Designing a minibinder against the phosphatase-like domain of a beta-lactamase hydrolase-like protein

An arginine on a target helix was the most distinctive residue of this site: in the starting complex it formed a salt bridge with a binder aspartate while a binder phenylalanine lay against it. The target was the beta-lactamase hydrolase-like protein phosphatase-like domain-containing protein from Alphaproteobacteria, possibly just one domain of it. All structures and outcomes here were predicted by a model rather than measured, so real binding may differ.

Target sequence: MDIRKITDRYNVSPQINPEDAPAIKAAGITTVICNRPDAEVPPSHQSDAMREAVEAAGLRFEVLPITHQTMTPDRVAQQAALVDASEGPVLAYCASGTRCSILWALSQAGKQSSDAILSAVAQAGYDLGALRPTLDAAAAAQR

Starting binder, 63 residues: MSAEELVKKIKSLSKEDRKELNVWIEKLRKGDIFMYDKIYDLLKSRGIKDINGLLIKEAVDLL

Structure prediction before any mutation:
């Protein structure tokens, strides 16, 4: 189980397993967000099975599936709202953590510099430098 | 693991895997950051562990 910190409140991970839930709780996570569509995983790792295991460990579990085609401003806003609603630190997962990191980065556009956003995801192990024009455009649109 | 170690592991993959991987690498080089997920999944399915997006990018730059 590999928890990759972007901020004190937002962590990302590759696909987790149901048996990881107690360790995720012990790490101080309060909410797990599944960003991985069910079609990408076997039944053992689909959102219903993961919810059962994660909630049994005393964690909140939320589902917001993301593909390349569904990485939209609405889904970015929904992810941010789930993070804001969490009592404590969040762990979001997808296949590699990349989509989870993109969601966070886009949610921060206009709230902090593109350099700071890209540095935070890079510290977690994600090179999203190609996103800079999108971040800059989103920040300019919020002015 | 180092980017040089990952390059070595990538070069040891089958011709079929290398061919598929090269398509995704070219898209990644053109800025399609969603290709990190496809590259990651293939590498993981071939037993290559302890990888992240930054390591993948560094290895791609060495290829």
């Amino acid at each position: 189980m590999d928890i990759r910190k972007i901020t004190d409140r937002y962590n990302v991970s590759p696909q987790i397993n149901p048996e990881d839930a107690p360790a995720i709780k012990a790490a101080g996570i309060t909410t797990v967000i599944c960003n991985r569509p069910d079609a990408e995983v076997p039944p053992s790792h689909q959102s219903d099975a993961m919810r059962e295991a994660v909630e049994a460990a005393g964690l909140r579990f939320e589902v917001l599936p993301i593909t390349h085609q569904t990485m939209t401003p609405d889904r970015v806003a929904q992810q941010a709202a789930l993070v804001d609603a969490s009592e404590g630190p969040v762990l979001a997962y997808c296949a590699s953590g990349t989509r989870c990191s993109i969601l966070w980065a886009l949610s921060q556009a206009g709230k902090q510099s593109s350099d700071a956003i890209l540095s935070a995801v890079a510290q977690a192990g994600y090179d999203l430098g190609a996103l800079r024009p999108t971040l800059d455009a989103a920040a300019a649109a919020q002015r | 693991m180092s980017a040089e170690e990952l390059v070595k592991k990538i070069k040891s993959l089958s011709k079929e895997d290398r061919k598929e991987l090269n398509v995704w690498i070219e898209k990644l080089r053109k800025g399609d950051i969603f290709m990190y997920d496809k590259i990651y999944d293939l590498l993981k399915s071939r037993g290559i562990k302890d990888i992240n997006g930054l390591l993948i990018k560094e290895a791609v730059d060495l290829l």

The binder's third helix presented Ile33, Phe34, Tyr36, Asp37, Tyr40 and Asp41 to the surface around that arginine, target Arg99. The following loop and fourth helix met target Arg4, Gly125 and Asp127. Each mutant was made from, and compared with, the best design at that point, called the parent.

1. Leu54→Gln scored below the parent. In the binder's fourth helix, Leu54 had rested against target Gly125 and Asp127 and made a backbone hydrogen bond with Gly125. The mutant could not be placed reliably, so its contacts were unknown. Glutamine offers the same backbone, which suggested that the trouble lay in swapping a nonpolar side chain for an amide.

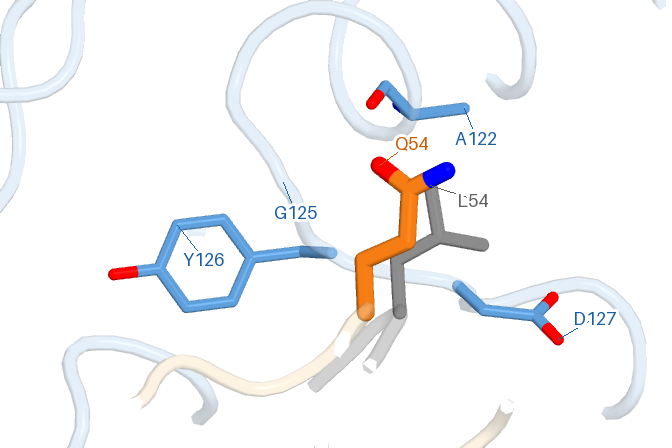
Binder Leu54→Gln, with the old side chain in gray, the new one in orange, and target Ala122, Gly125, Tyr126 and Asp127 in blue. These views use one predicted model apiece and draw its polar contacts as dashes; some don't hold up in repeat predictions, and the text doesn't count them.

2. Leu54→Ile was computed to be favorable and became the parent. Isoleucine kept leucine's contacts and also reached target Ala122 and Tyr126, so branching nearer the backbone probably fitted this surface better. Elsewhere, binder Tyr36 lost its packing and side-chain hydrogen bond with target Asp127, although it bonded to that residue's backbone in the new parent.

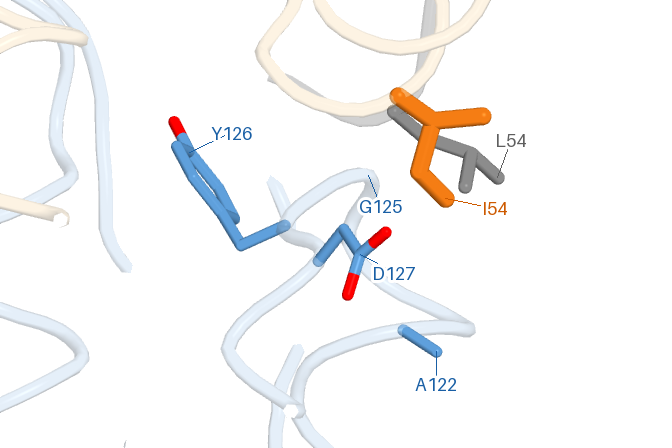
Binder Leu54→Ile beside target Ala122, Gly125, Tyr126 and Asp127.

3. Phe34→Asn + Tyr40→Ile scored far below the parent and gave no dependable complex. On the third helix, Phe34 had covered target His68, Met71, Arg99 and Ile102, while Tyr40 lay against target Pro14, Ala95 and Ser96. Removing both broad rings plausibly cost much of the helix's packing, but the effects of the substitutions could not be separated.

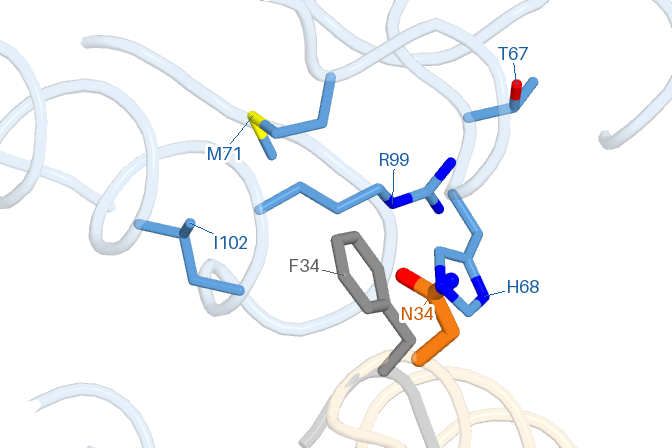
Binder Phe34→Asn, laid onto the parent's pose, near target His68, Met71, Arg99 and Ile102.

4. Asp32→Arg made the design much less likely to bind, by the model. Asp32, in the loop just before the third helix, had only grazed target His68, and the mutant's placement was uncertain. So light a contact did not explain the drop, though a long, positive side chain may have been unwelcome on a face approaching target Arg99.

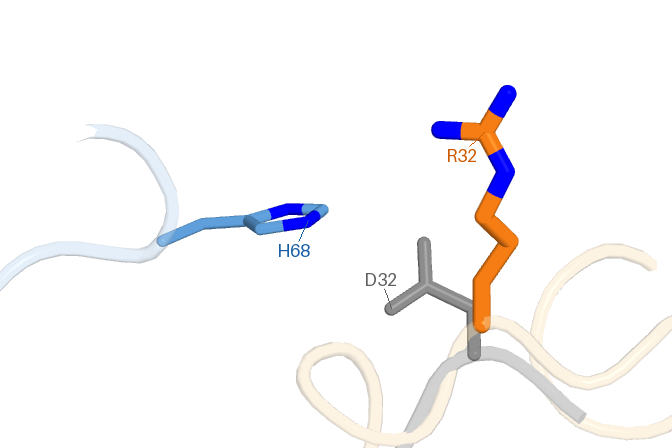
Binder Asp32→Arg, overlaid on the parent's pose, with target His68.

5. Asp32→Thr was computed to be strongly unfavorable, with no trustworthy binding arrangement. Threonine is small and neutral, so bulk and positive charge could not account for both results at this position. The common factor was losing aspartate, which often caps the start of a helix and may have supported the binder's own structure here.

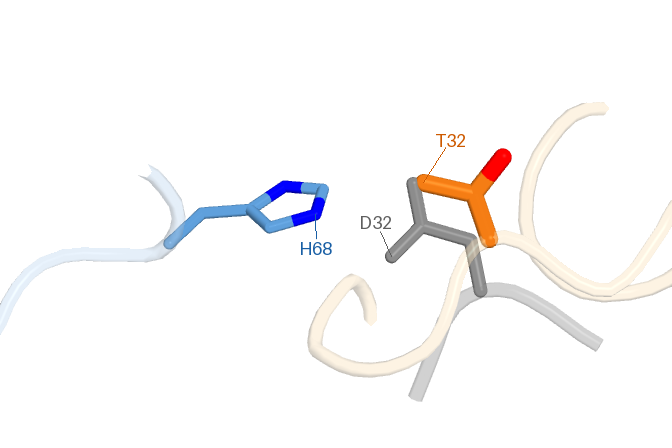
Binder Asp32→Thr, superposed on the parent's pose, next to target His68.

6. Phe34→Trp + Tyr36→Asn scored far below the parent, and the new contacts could not be read with confidence. Tryptophan put a larger ring where phenylalanine had fitted among target His68, Met71, Arg99 and Ile102. Asparagine shortened a side chain that had touched target Thr98 and bonded to the Asp127 backbone. Crowding, lost reach or both could have contributed.

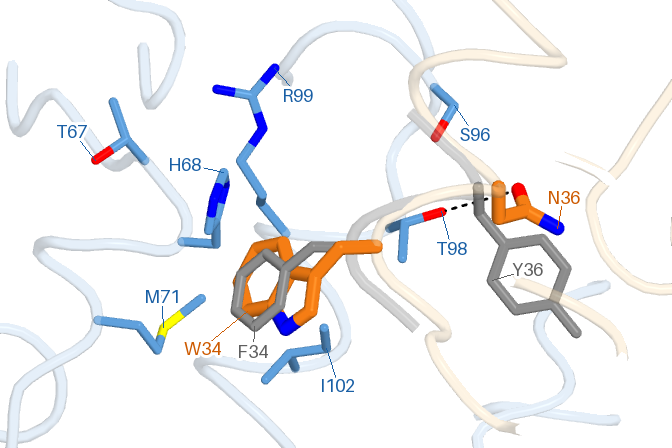
Binder Phe34→Trp + Tyr36→Asn among target His68, Met71, Thr98, Arg99 and Ile102.

7. Tyr36→Asn alone was much less likely to bind, by the model, which found no convincing placement for it. Asparagine can form hydrogen bonds, but it was probably too short to lie against target Thr98 and reach the Asp127 backbone as tyrosine had. Since this substitution sufficed for a large drop, the preceding mutant said little about tryptophan at position 34.

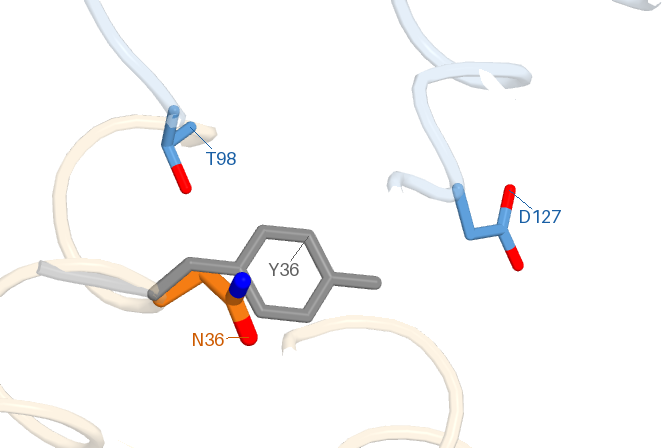
Binder Tyr36→Asn, laid onto the parent's pose, with target Thr98 and Asp127.

8. Asp37→Ser was computed to be highly unfavorable and left the binding mode unresolved. From the third helix, Asp37 had nestled against target Ala95 and Arg99, hydrogen-bonded to the backbone and side chain of Ser96, and formed the salt bridge with Arg99. A carboxylate suits such a cluster of donors beside a positive charge. Short, neutral serine presumably could not satisfy it.

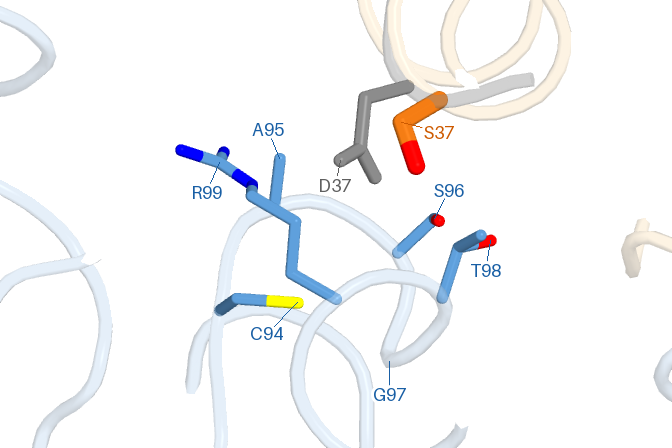
Binder Asp37→Ser, overlaid on the parent's pose, beside target Cys94 through Arg99.

9. Phe34→Val scored far below the parent. Valine still touched target His68 and Arg99 but fell short of Met71 and Ile102, and binder Tyr36 lost its bond to the target Asp127 backbone. Binder Asp32 gained a hydrogen bond to His68, and binder Ile33 reached target Leu128, without making up the difference. Being nonpolar was apparently not enough without the ring's size and shape.

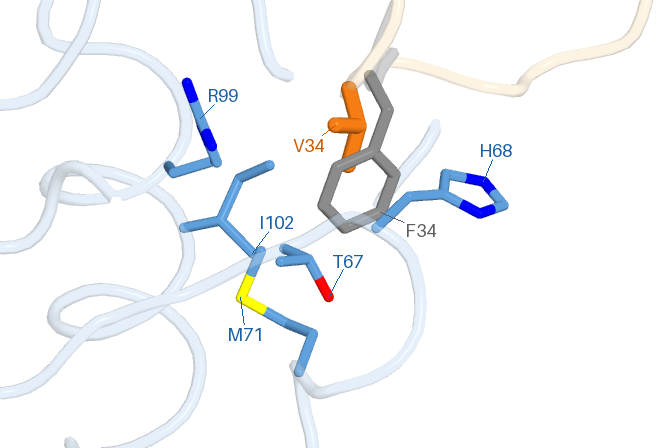
Binder Phe34→Val among target Thr67, His68, Met71, Arg99 and Ile102.

10. Ile54→Ser + Ala59→Ile left the design much less likely to bind, by the model, and without a reliable position on the target. Both substitutions were in the fourth helix, where Ile54 had lain against target Ala122 and Gly125 through Asp127, and Ala59 had no lasting target contact. Lost packing at 54 was the likelier cause, though extra bulk at 59 could have disturbed the fold.

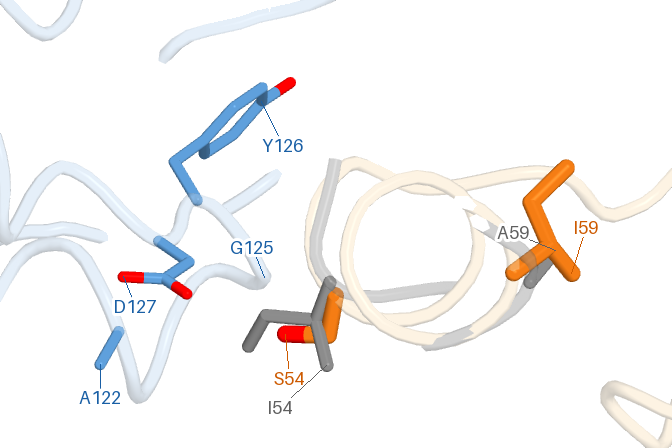
Binder Ile54→Ser + Ala59→Ile with target Ala122, Gly125, Tyr126 and Asp127.

11. Asn52→Glu was computed to be strongly unfavorable. Asn52 had leaned on target Gly125 from the binder loop, flanked by Ile51 and Gly53, whose backbones bonded to target Arg4 and Gly125 respectively. No credible complex emerged for the mutant. A longer, charged side chain may have fitted poorly where the chains approached so closely.

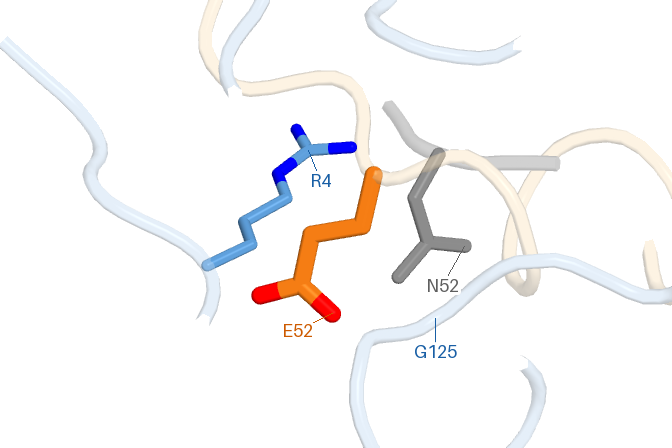
Binder Asn52→Glu near target Arg4 and Gly125.

12. Tyr40→Thr scored far below the parent. Threonine retained contact with target Ser96 but lost Pro14 and Ala95, and the bond from binder Tyr36 to the target Asp127 backbone also disappeared. Both side chains carry a hydroxyl, so the ring was probably what mattered: aromatic faces stack well on proline, and threonine lacks that reach.

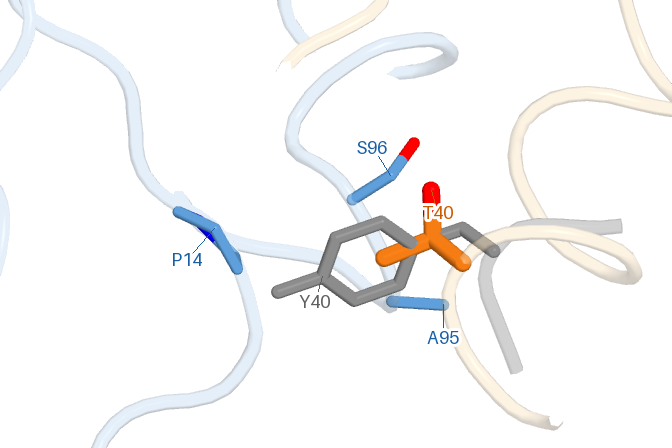
Binder Tyr40→Thr facing target Pro14, Ala95 and Ser96.

13. Ile33→Pro + Ile51→Gly was much less likely to bind, by the model, and its docking was uncertain. Ile33 had met the nonpolar target residues Ile102 and Leu131, while Ile51 had bonded to target Arg4 through its backbone. Proline may have covered the patch less well, and glycine may have loosened the loop, but neither was tested alone.

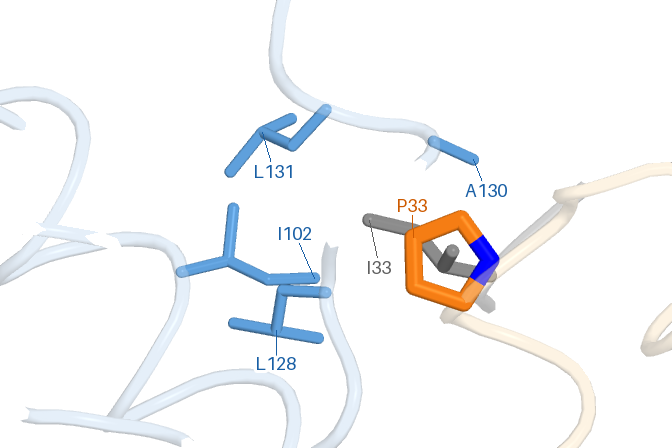
Binder Ile33→Pro beside target Ile102, Leu128, Ala130 and Leu131.

14. Ile33→Leu + Glu58→Lys scored above the parent, and both substitutions were carried forward. Leu33 kept target Ile102 and Leu131 and added Leu128 and Ala130, although binder Phe34 slipped away from Ile102. Position 58, in the fourth helix, had no persistent target contact before or after. Wider nonpolar coverage was the visible explanation, but the charge reversal could also have contributed.

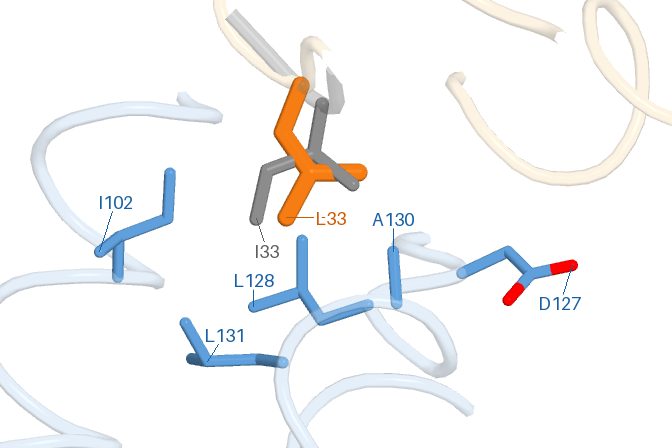
Binder Ile33→Leu among target Ile102, Leu128, Ala130 and Leu131.

15. Asn52→Glu, made on the new parent, was computed to be strongly unfavorable. This time its contacts could be read: glutamate merely brushed target Arg4 and Gly125, whereas asparagine had sat against Gly125. No salt bridge with Arg4 appeared, so the substitution seemed to give up a close fit without gaining a charge pair.

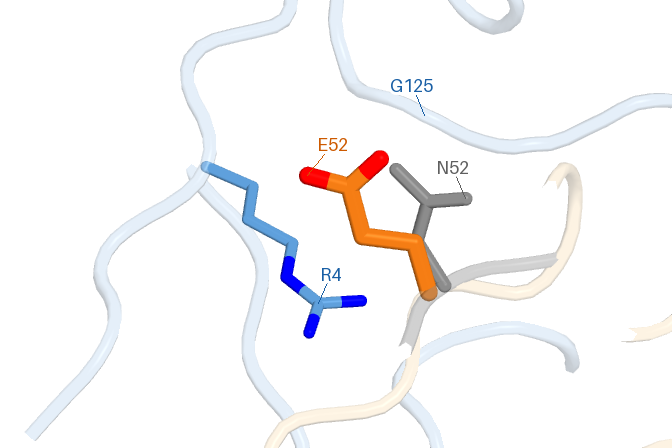
Binder Asn52→Glu alongside target Arg4 and Gly125.

16. Asp41→Ala scored below the parent. Asp41, on the third helix, had formed a salt bridge with target Arg36, whereas alanine kept no consistent contact with the target. Alanine generally suits a helix, but here it appeared to remove an interaction and offer nothing in exchange.

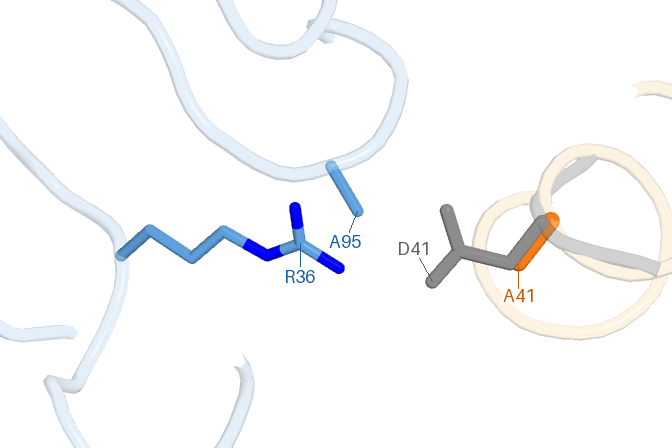
Binder Asp41→Ala with target Arg36 and Ala95.

17. Asp41→Pro was more likely to bind, by the model, and became the parent. Proline also gave up the bridge to target Arg36 and only skimmed Ala95. Binder Asp37 gained packing against target Arg99, while binder Leu33 lost target Leu131 and binder Tyr36 lost its bond to the target Asp127 backbone. These contacts did not clearly explain the gain. Proline's constrained backbone may have reseated the helix in a way alanine could not.

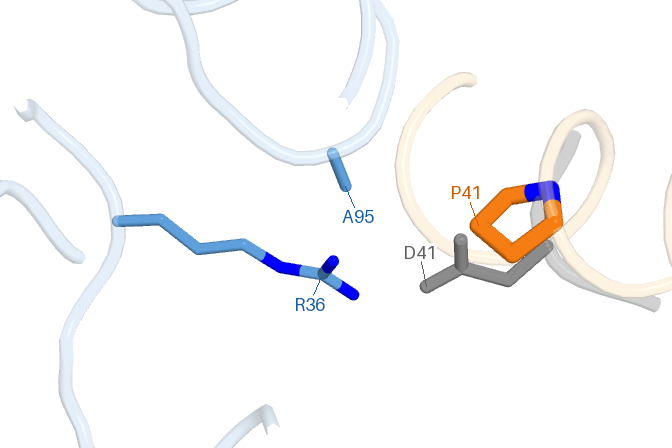
Binder Asp41→Pro with target Arg36 and Ala95.

18. Ile54→Asn scored far below the parent. Asparagine kept the packing and backbone bond at target Gly125 and added hydrogen bonds to the backbones of Ala122 and Asp127, but it no longer packed against Ala122, Tyr126 or Asp127. An amide must shed water to make such bonds, and they probably did not repay the lost nonpolar contact. That reading also fitted the glutamine and serine mutants.

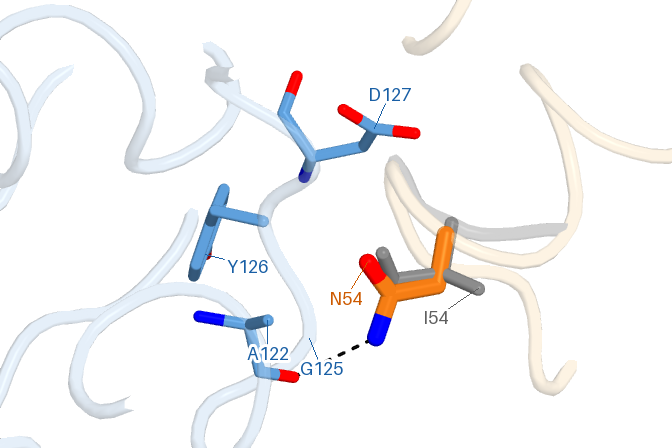
Binder Ile54→Asn beside target Ala122, Gly125, Tyr126 and Asp127.

The best design overall was mutant 17, carrying Ile33→Leu + Asp41→Pro + Leu54→Ile + Glu58→Lys. It scored far above the starting binder, and its interface was predicted with confidence.

Final sequence: MSAEELVKKIKSLSKEDRKELNVWIEKLRKGDLFMYDKIYPLLKSRGIKDINGILIKKAVDLL

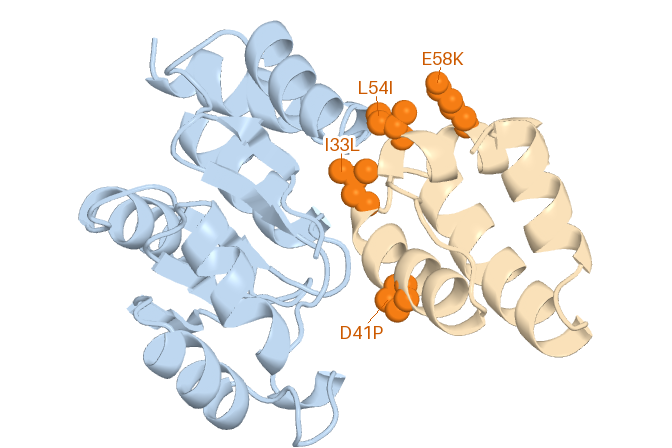
The whole final complex, with the target in pale blue, the binder in pale orange, and the side chains that differ from the start as orange spheres.

For this target, the predictions favored a carboxylate flanked by aromatic and nonpolar side chains on the binder's third helix. Binder Asp37 engaged target Ser96 and Arg99. Around it, binder Phe34 covered target His68, Met71 and Arg99, binder Tyr36 met target Thr98, and binder Tyr40 lay on target Pro14 and Ser96. Leucine at 33, tested only together with Lys58, suited the patch of target Ile102, Leu128 and Ala130. At 41, proline was preferred to aspartate and alanine was not, so the salt bridge there was dispensable only with a suitable replacement.

Further along the binder, the predictions favored close backbone contact, with Ile51 bonded to target Arg4, Gly53 and Ile54 bonded to target Gly125, and asparagine retained at 52. Position 54 called for a branched nonpolar side chain, with isoleucine ahead of leucine. The changes to avoid, by the model, were shrinking the aromatic residues, replacing Asp32 or Asp37, placing glutamate at 52, and making position 54 polar, even when that added hydrogen bonds.